Side-chain changes in a minibinder against Cas2

The target is the bacterial CRISPR-associated endoribonuclease Cas2.

Target sequence: MLIISYDIANDKIRTKFSKFLTKYGRRIQYSVYEIQNSDRLLSVIQAEIEGTFEPQFSPADTVLIVPISLADEKKIIKYGYGANDDLDFLFIE

Starting binder sequence: MSPAEVRKKQRQATIRLQDIRFLVRLFRSLDRAAGGSGPYAEAARADVRMLRRGARRKRALLRRLAQ

Modelled complex:
Amino acid sequence: MLIISYDIANDKIRTKFSKFLTKYGRRIQYSVYEIQNSDRLLSVIQAEIEGTFEPQFSPADTVLIVPISLADEKKIIKYGYGANDDLDFLFIE
Amino acid sequence: MSPAEVRKKQRQATIRLQDIRFLVRLFRSLDRAAGGSGPYAEAARADVRMLRRGARRKRALLRRLAQ
């Protein structure tokens, strides 16, 4: 699984980025997406970020891509709605 | 800056702080599951440090917008 989180200040760029990520996965928080961990898919996403989105970022904009292994996915503690999905989890603080 | 723009920036920062809290909980849960040691645990802690720096920036922005 890939977790992609972003902090993009410009509304138009942020909306385009969100729509782009929806083509490959699903939103699990307001600015956090889960995407299938595939080397091919990761390469496509990185190329689009570098070629299309990164040139439009302000200096404080960030994108974080975190690969999570299948073993680590099974260690994730889940609560509440969506608990029967392997990639969904909820920690209540 | 107009009052509408201020409220929009406040909402965006608040939403980002909620997402950061979610991500910090995720990475701390993964760190705990890995036993808190090794290169994987170090990578998770580095990600948490980066997220906490981002949260400090958003909280500072919210304080400025409240002035």
């Amino acid at each position: 699984m890939l977790i992609i989180s972003y902090d993009i200040a410009n509304d138009k760029i942020r909306t385009k980025f969100s729509k782009f990520l929806t083509k490959y996965g699903r939103r699990i928080q307001y600015s956090v997406y889960e995407i299938q961990n595939s080397d091919r898919l990761l390469s496509v996403i990185q190329a689009e970020i570098e070629g299309t989105f990164e040139p439009q970022f302000s200096p404080a904009d960030t994108v974080l891509i975190v690969p999570i292994s299948l073993a680590d996915e099974k260690k994730i503690i889940k609560y509440g709605y969506g608990a029967n999905d392997d990639l969904d989890f909820l920690f209540i603080e | 800056m107009s009052p509408a723009e201020v409220r929009k920036k406040q909402r965006q920062a608040t939403i980002r702080l909620q997402d950061i809290r979610f991500l910090v909980r995720l990475f701390r849960s993964l760190d705990r599951a890995a036993g808190g040691s090794g290169p994987y645990a170090e990578a998770a802690r580095a990600d948490v440090r980066m997220l906490r720096r981002g949260a400090r920036r958003k909280r500072a922005l919210l304080r400025r917008l409240a002035q």

All structures here are computed, so read every effect on binding as a prediction, not a measurement.

1. Q: What does R25M, in the binder's first helix, do? A: Predicted affinity stays about the same. Arg25 only grazes the target's Ile92, whereas methionine rests against target Tyr79 and the binder shifts position. The new contact brings no net gain, so the starting design remains the running best.

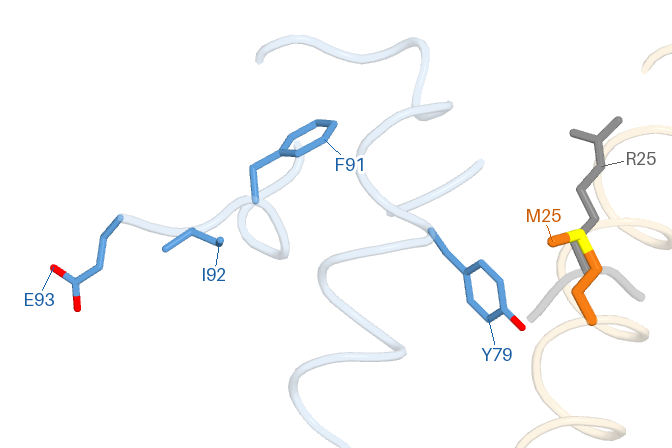
R25M near target Tyr79 and Ile92, with the old side chain gray, the new one orange and target residues blue. These views use one predicted model apiece and draw its polar contacts as dashes; the discussion ignores those that don't recur across predictions.

2. Q: How do F22Y and L26H fare together in the first helix? A: The variant is less likely to bind, by the model. Phe22 lies against the target's Ile28, Gln29 and Val32, and Leu26 against its Ile3. With both changed, the binder cannot be placed reliably. Polar groups may suit this largely hydrophobic patch poorly, though neither change is tested alone.

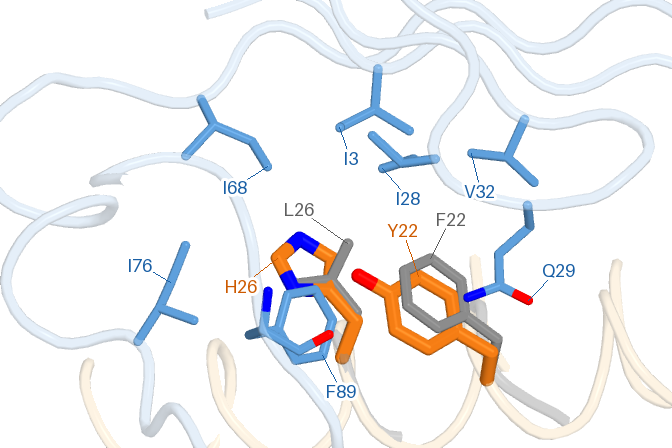
F22Y and L26H overlaid on the earlier pose, with target Ile3, Ile28, Gln29 and Val32.

3. Q: What follows from R16Q, also in the first helix? A: Predicted affinity decreases. Arg16 hydrogen-bonds to the target's Ser5 and Tyr6 backbone and forms a salt bridge with its Asp7. The glutamine variant has no dependable modelled position, probably because a shorter, neutral side chain cannot maintain that network.

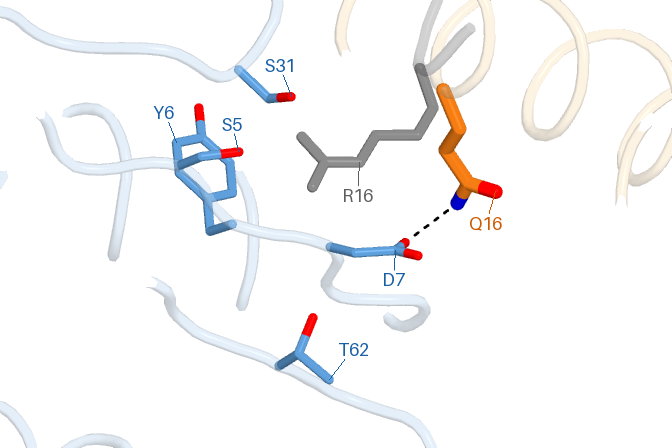
R16Q beside target Ser5, Tyr6 and Asp7.

4. Q: What happens when G54Q adds a side chain to the second helix? A: The change is predicted to improve binding. Gly54 has no consistent partner, but glutamine hydrogen-bonds to target Thr62, and binder Leu23 gains contact with target Ser5. The added bond plausibly helps, as may glutamine's greater preference for helices. G54Q is carried forward.

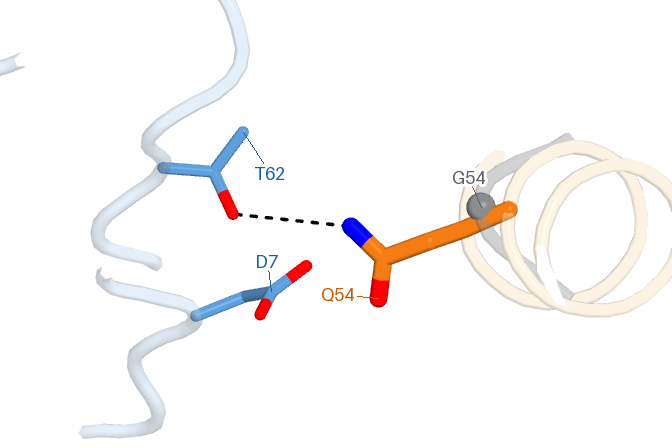
G54Q with target Asp7 and Thr62.

5. Q: How does Q54Y compare at the same position? A: Predicted affinity decreases sharply. Gln54 bonds to target Thr62, while the tyrosine variant finds no convincing fit. A bulky, rigid ring may be unable to put its polar group where the flexible amide does. The running best keeps glutamine.

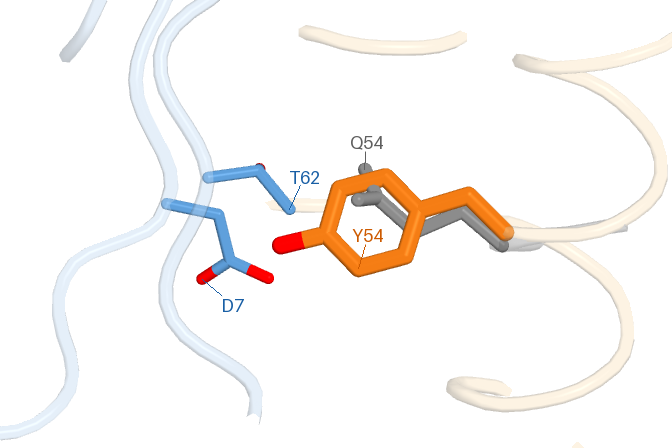
Q54Y overlaid on the earlier pose, near target Asp7 and Thr62.

6. Q: What comes of pairing M50N with K58T in the second helix? A: By the model, this variant is far less likely to bind. Met50 touches target Leu64 and Lys58 forms a salt bridge with target Asp7; after the changes, the binder's placement is uncertain. Losing hydrophobic surface, positive charge or both could be responsible.

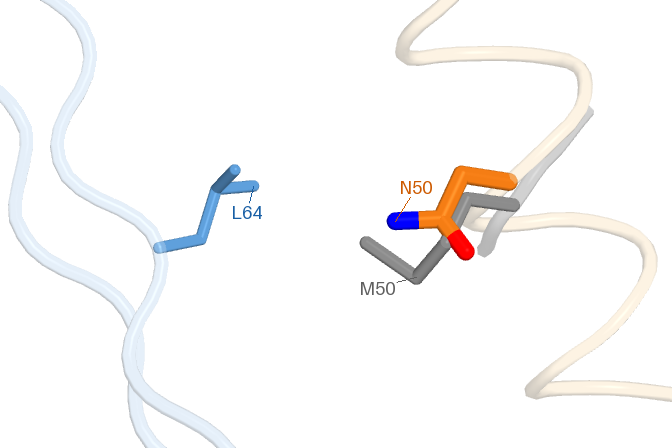
M50N next to target Leu64.

7. Q: What is the effect of F22I, which trades one hydrophobic side chain for another? A: It is predicted to impair binding greatly. In the running best, Phe22 contacts the target's Ile28, Gln29, Val32 and Phe89. Isoleucine yields no trustworthy complex, suggesting that the ring's shape and reach matter as well as its hydrophobicity.

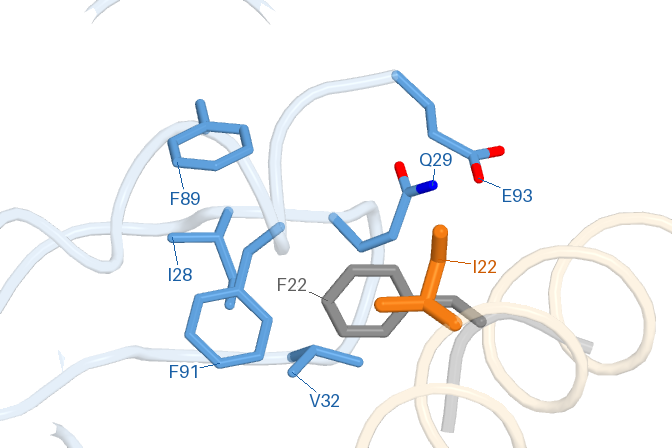
F22I among target Ile28, Gln29, Val32 and Phe89.

8. Q: And what does F22S do there? A: Predicted affinity decreases, and the model again cannot settle on an arrangement. Small, polar serine presumably leaves uncovered the target patch around Ile28 and Val32 that the ring occupies. The binder keeps Phe22.

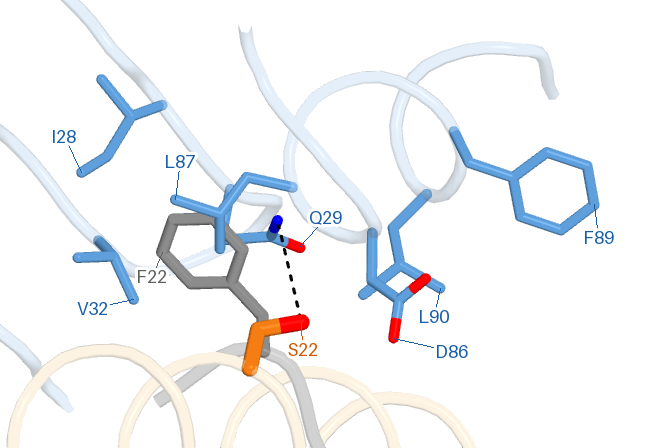
F22S with target Ile28, Gln29, Val32, Phe89 and Leu90.

9. Q: How does the binder respond to D19T in its first helix? A: It is less likely to bind, by the model. Asp19 hydrogen-bonds to the backbone of target Tyr30 and Ser31 and lies against both, along with Val32. Threonine keeps only the Tyr30 bond, although binder Gln12 gains one to the backbone of target Ala9. A carboxylate seems better able to hold this loop than a single hydroxyl.

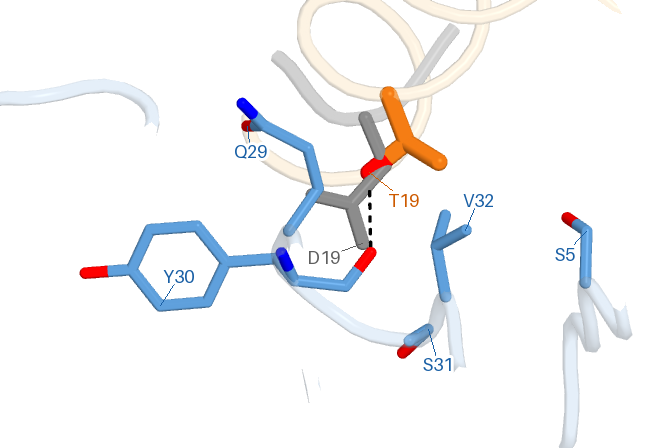
D19T beside target Tyr30, Ser31 and Val32.

10. Q: What does R32Y do, late in the first helix? A: It leaves predicted affinity essentially unchanged. Arg32 only brushes target Tyr79, and tyrosine finds no lasting partner, so the position appears peripheral. The running best retains arginine.

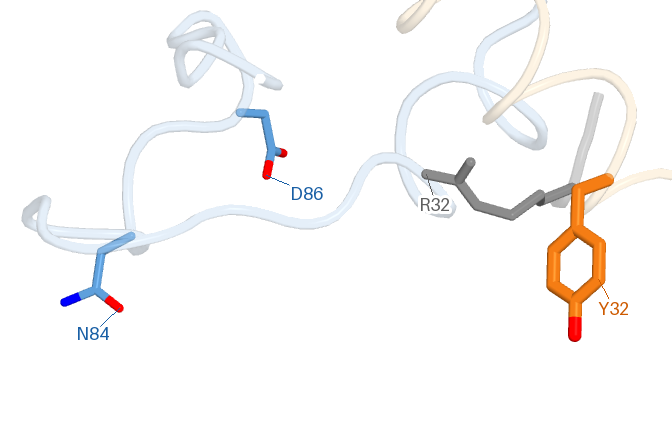
R32Y with target Asn84 and Asp86.

11. Q: What happens with F27L in the first helix? A: Predicted affinity increases greatly. Phe27 contacts the target's Leu64 and Val66; leucine touches only Val66, while binder Asp47 now meets Leu64. The smaller side chain may let the helices seat more comfortably, though the contacts alone do not explain so large a gain. F27L joins G54Q in the running best.

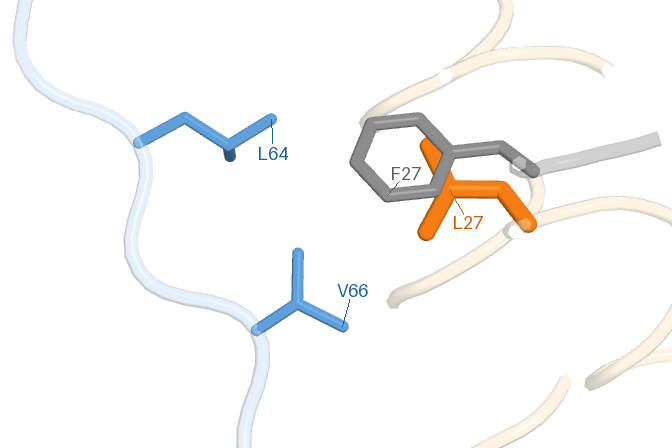
F27L near target Leu64 and Val66.

12. Q: How does D47A, in the second helix, fare? A: It is predicted to impair binding severely. Alanine loses Asp47's contact with target Leu64, and the binder moves. Its Leu26 and Leu30 separate from target Ile76, and its Ala33 from target Lys75. Asp47 may therefore help set the orientation of the whole binder, and it stays.

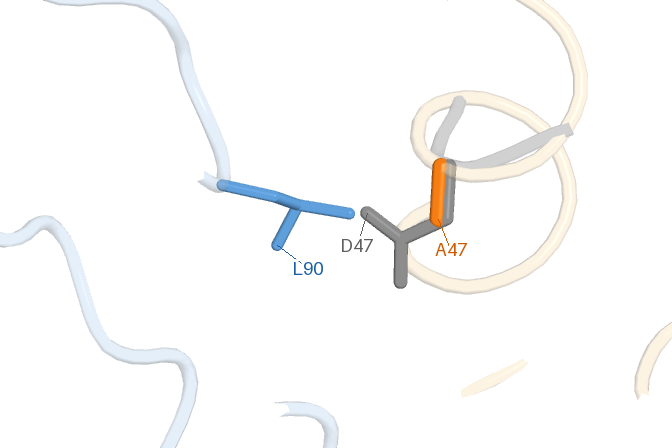
D47A with target Leu90, the earlier binder overlaid on the new pose.

13. Q: What do I15N and S29A do together in the first helix? A: The variant is more likely to bind, by the model. Asn15 touches target Tyr30 as isoleucine does, and Ala29 meets target Tyr81 and Leu87, where serine has no stable contact. Binder Gln18, Phe22 and Gln54 gain contacts with target Tyr30, Leu90 and Asp7, respectively, while binder Leu26 loses target Ile76. This comparison alone cannot divide the credit, and both changes are carried forward.

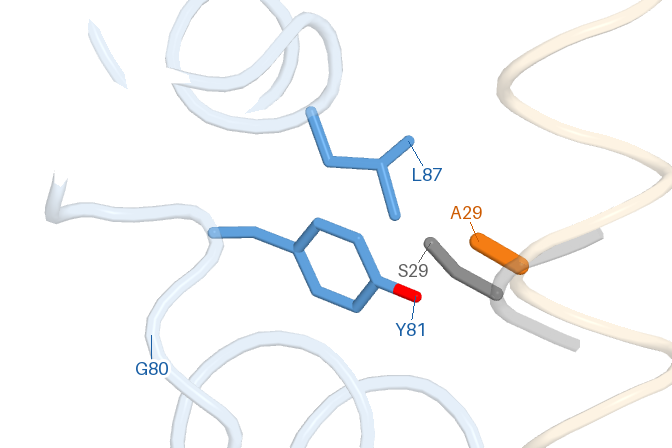
S29A beside target Gly80, Tyr81 and Leu87.

14. Q: What if A29S restores serine while Asn15 stays? A: Predicted affinity holds about level. Ala29's contacts with target Tyr81 and Leu87 give way to faint ones with Ile76 and Tyr79, and binder Leu26 regains target Ile76. This points to I15N as the main source of the preceding gain, although its unchanged partner does not reveal why. The running best keeps Ala29.

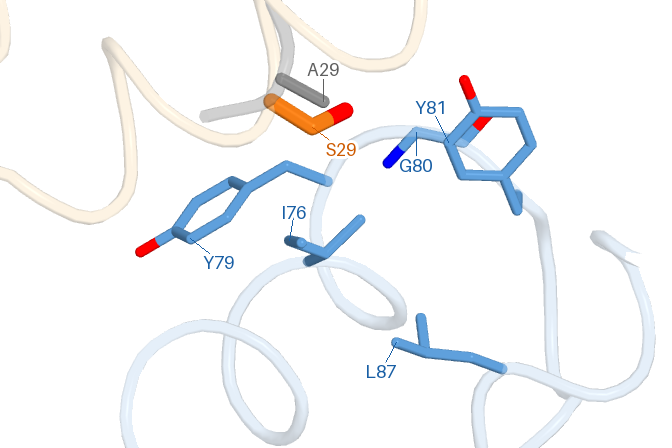
A29S among target Ile76, Tyr79, Tyr81 and Leu87.

15. Q: What results from L23G with R25L in the first helix? A: Predicted affinity decreases steeply. Leu23 sits against target Ser5 and Val32, and Arg25 against target Asp86, but the variant has no well-defined placement. Glycine removes a hydrophobic side chain and may loosen the helix, while leucine removes a charge near an acidic residue. Either could contribute.

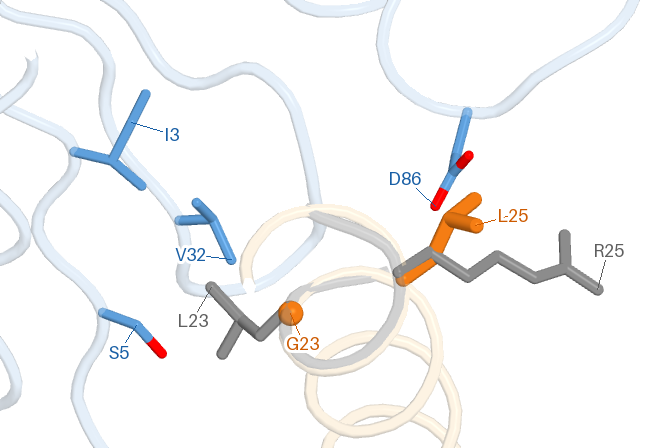
L23G and R25L overlaid on the earlier pose, with target Ser5, Val32 and Asp86.

16. Q: How do R25Y and D47Q, one in each helix, work out? A: Together they are predicted to impair binding strongly. Tyr25 lacks arginine's contact with target Asp86. Gln47 still reaches target Leu64, but the binder shifts, its Leu51 leaves Leu64, and its Gln54 loses the bond to target Thr62. The movement recalls D47A, though the effects of the two changes cannot be separated.

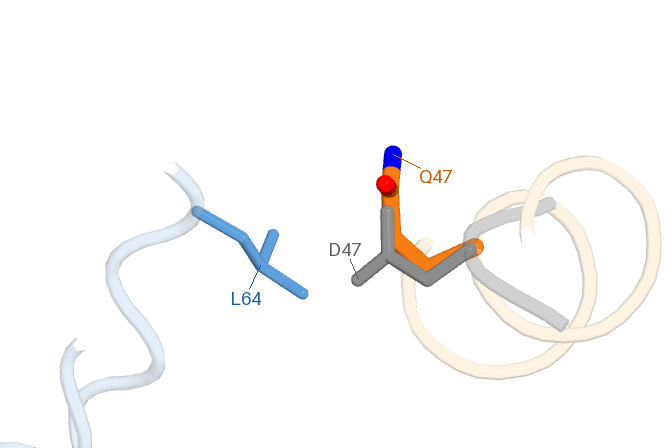
D47Q next to target Leu64.

17. Q: What about K8G in the first helix with L51I in the second? A: The model makes this variant much less likely to bind. Lys8 forms a salt bridge with target Asp11 and Leu51 leans on target Leu64; with both replaced, no reliable complex emerges. Lost charge, a more flexible helix or isoleucine's different branching might each play a part.

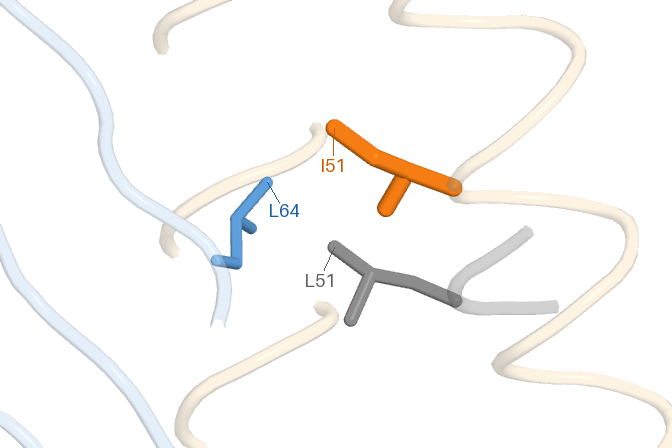
L51I overlaid on the earlier pose, beside target Leu64.

18. Q: What happens when Q18K accompanies D19T in the first helix? A: Predicted affinity decreases greatly. Lys18 loses glutamine's contact with target Tyr30. Thr19 still bonds to that residue's backbone and touches target Val32, but lacks aspartate's bond to Ser31. Binder Gln12, Leu23 and Tyr40 also lose their links to target Asp11, Val32 and Pro67, respectively. D19T is unfavorable alone in an earlier background, so it probably explains part of the loss.

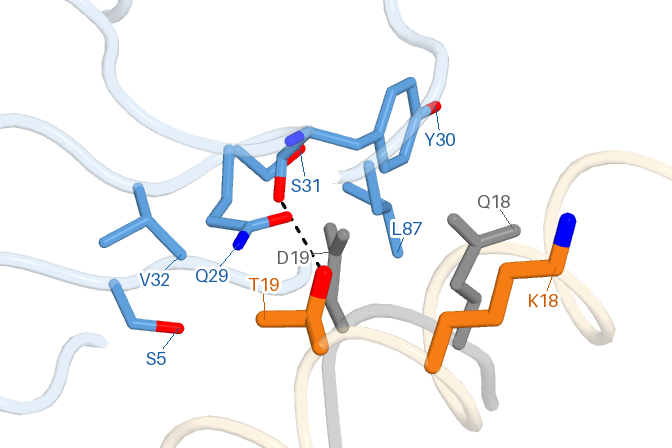
Q18K and D19T near target Tyr30, Ser31 and Val32.

The best design overall is variant 13, which carries I15N, F27L, S29A and G54Q. By the model, it is far more likely to bind than the start, and its interface is predicted with confidence.

Final binder sequence: MSPAEVRKKQRQATNRLQDIRFLVRLLRALDRAAGGSGPYAEAARADVRMLRRQARRKRALLRRLAQ

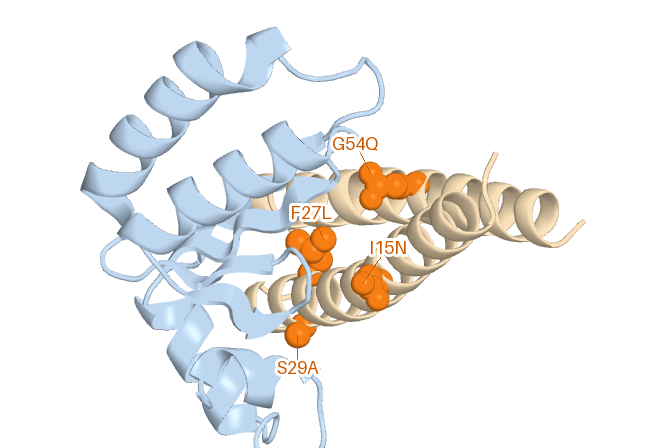
The whole final complex, with the target pale blue, the binder pale orange and side chains that differ from the start as orange spheres.

The predictions favor a binder whose first helix offers Cas2 a polar stretch followed by a hydrophobic one. In the polar stretch, binder Lys8 and Gln12 pair with target Asp11, the long, positive Arg16 reaches target Ser5, Tyr6 and Asp7, and Asp19 holds the backbone of target Tyr30 and Ser31. The amides of binder Asn15 and Gln18 lie against that same tyrosine. The hydrophobic stretch does best with phenylalanine at binder position 22, against target Ile28 and Val32, and leucines at 23, 26, 27 and 30, covering target Val32, Ile3, Val66 and Ile68. On the second helix, the predictions favor Asp47 and Leu51 against target Leu64, Gln54 bonding to target Thr62, and Lys58 opposite target Asp7. Of these, positions 16, 19, 22, 27, 47 and 54 have the firmest support, because each is changed alone.

Binder position 29 accepts alanine or serine, and position 32 arginine or tyrosine, with little predicted difference. The predictions argue against shortening Arg16, replacing Asp19 or Asp47, removing the ring of Phe22, or placing a bulky aromatic residue at 27 or 54. More tentatively, since the evidence comes from paired changes, they also disfavor putting glycine or polar residues in place of the binder's hydrophobic side chains at 23, 26 and 50.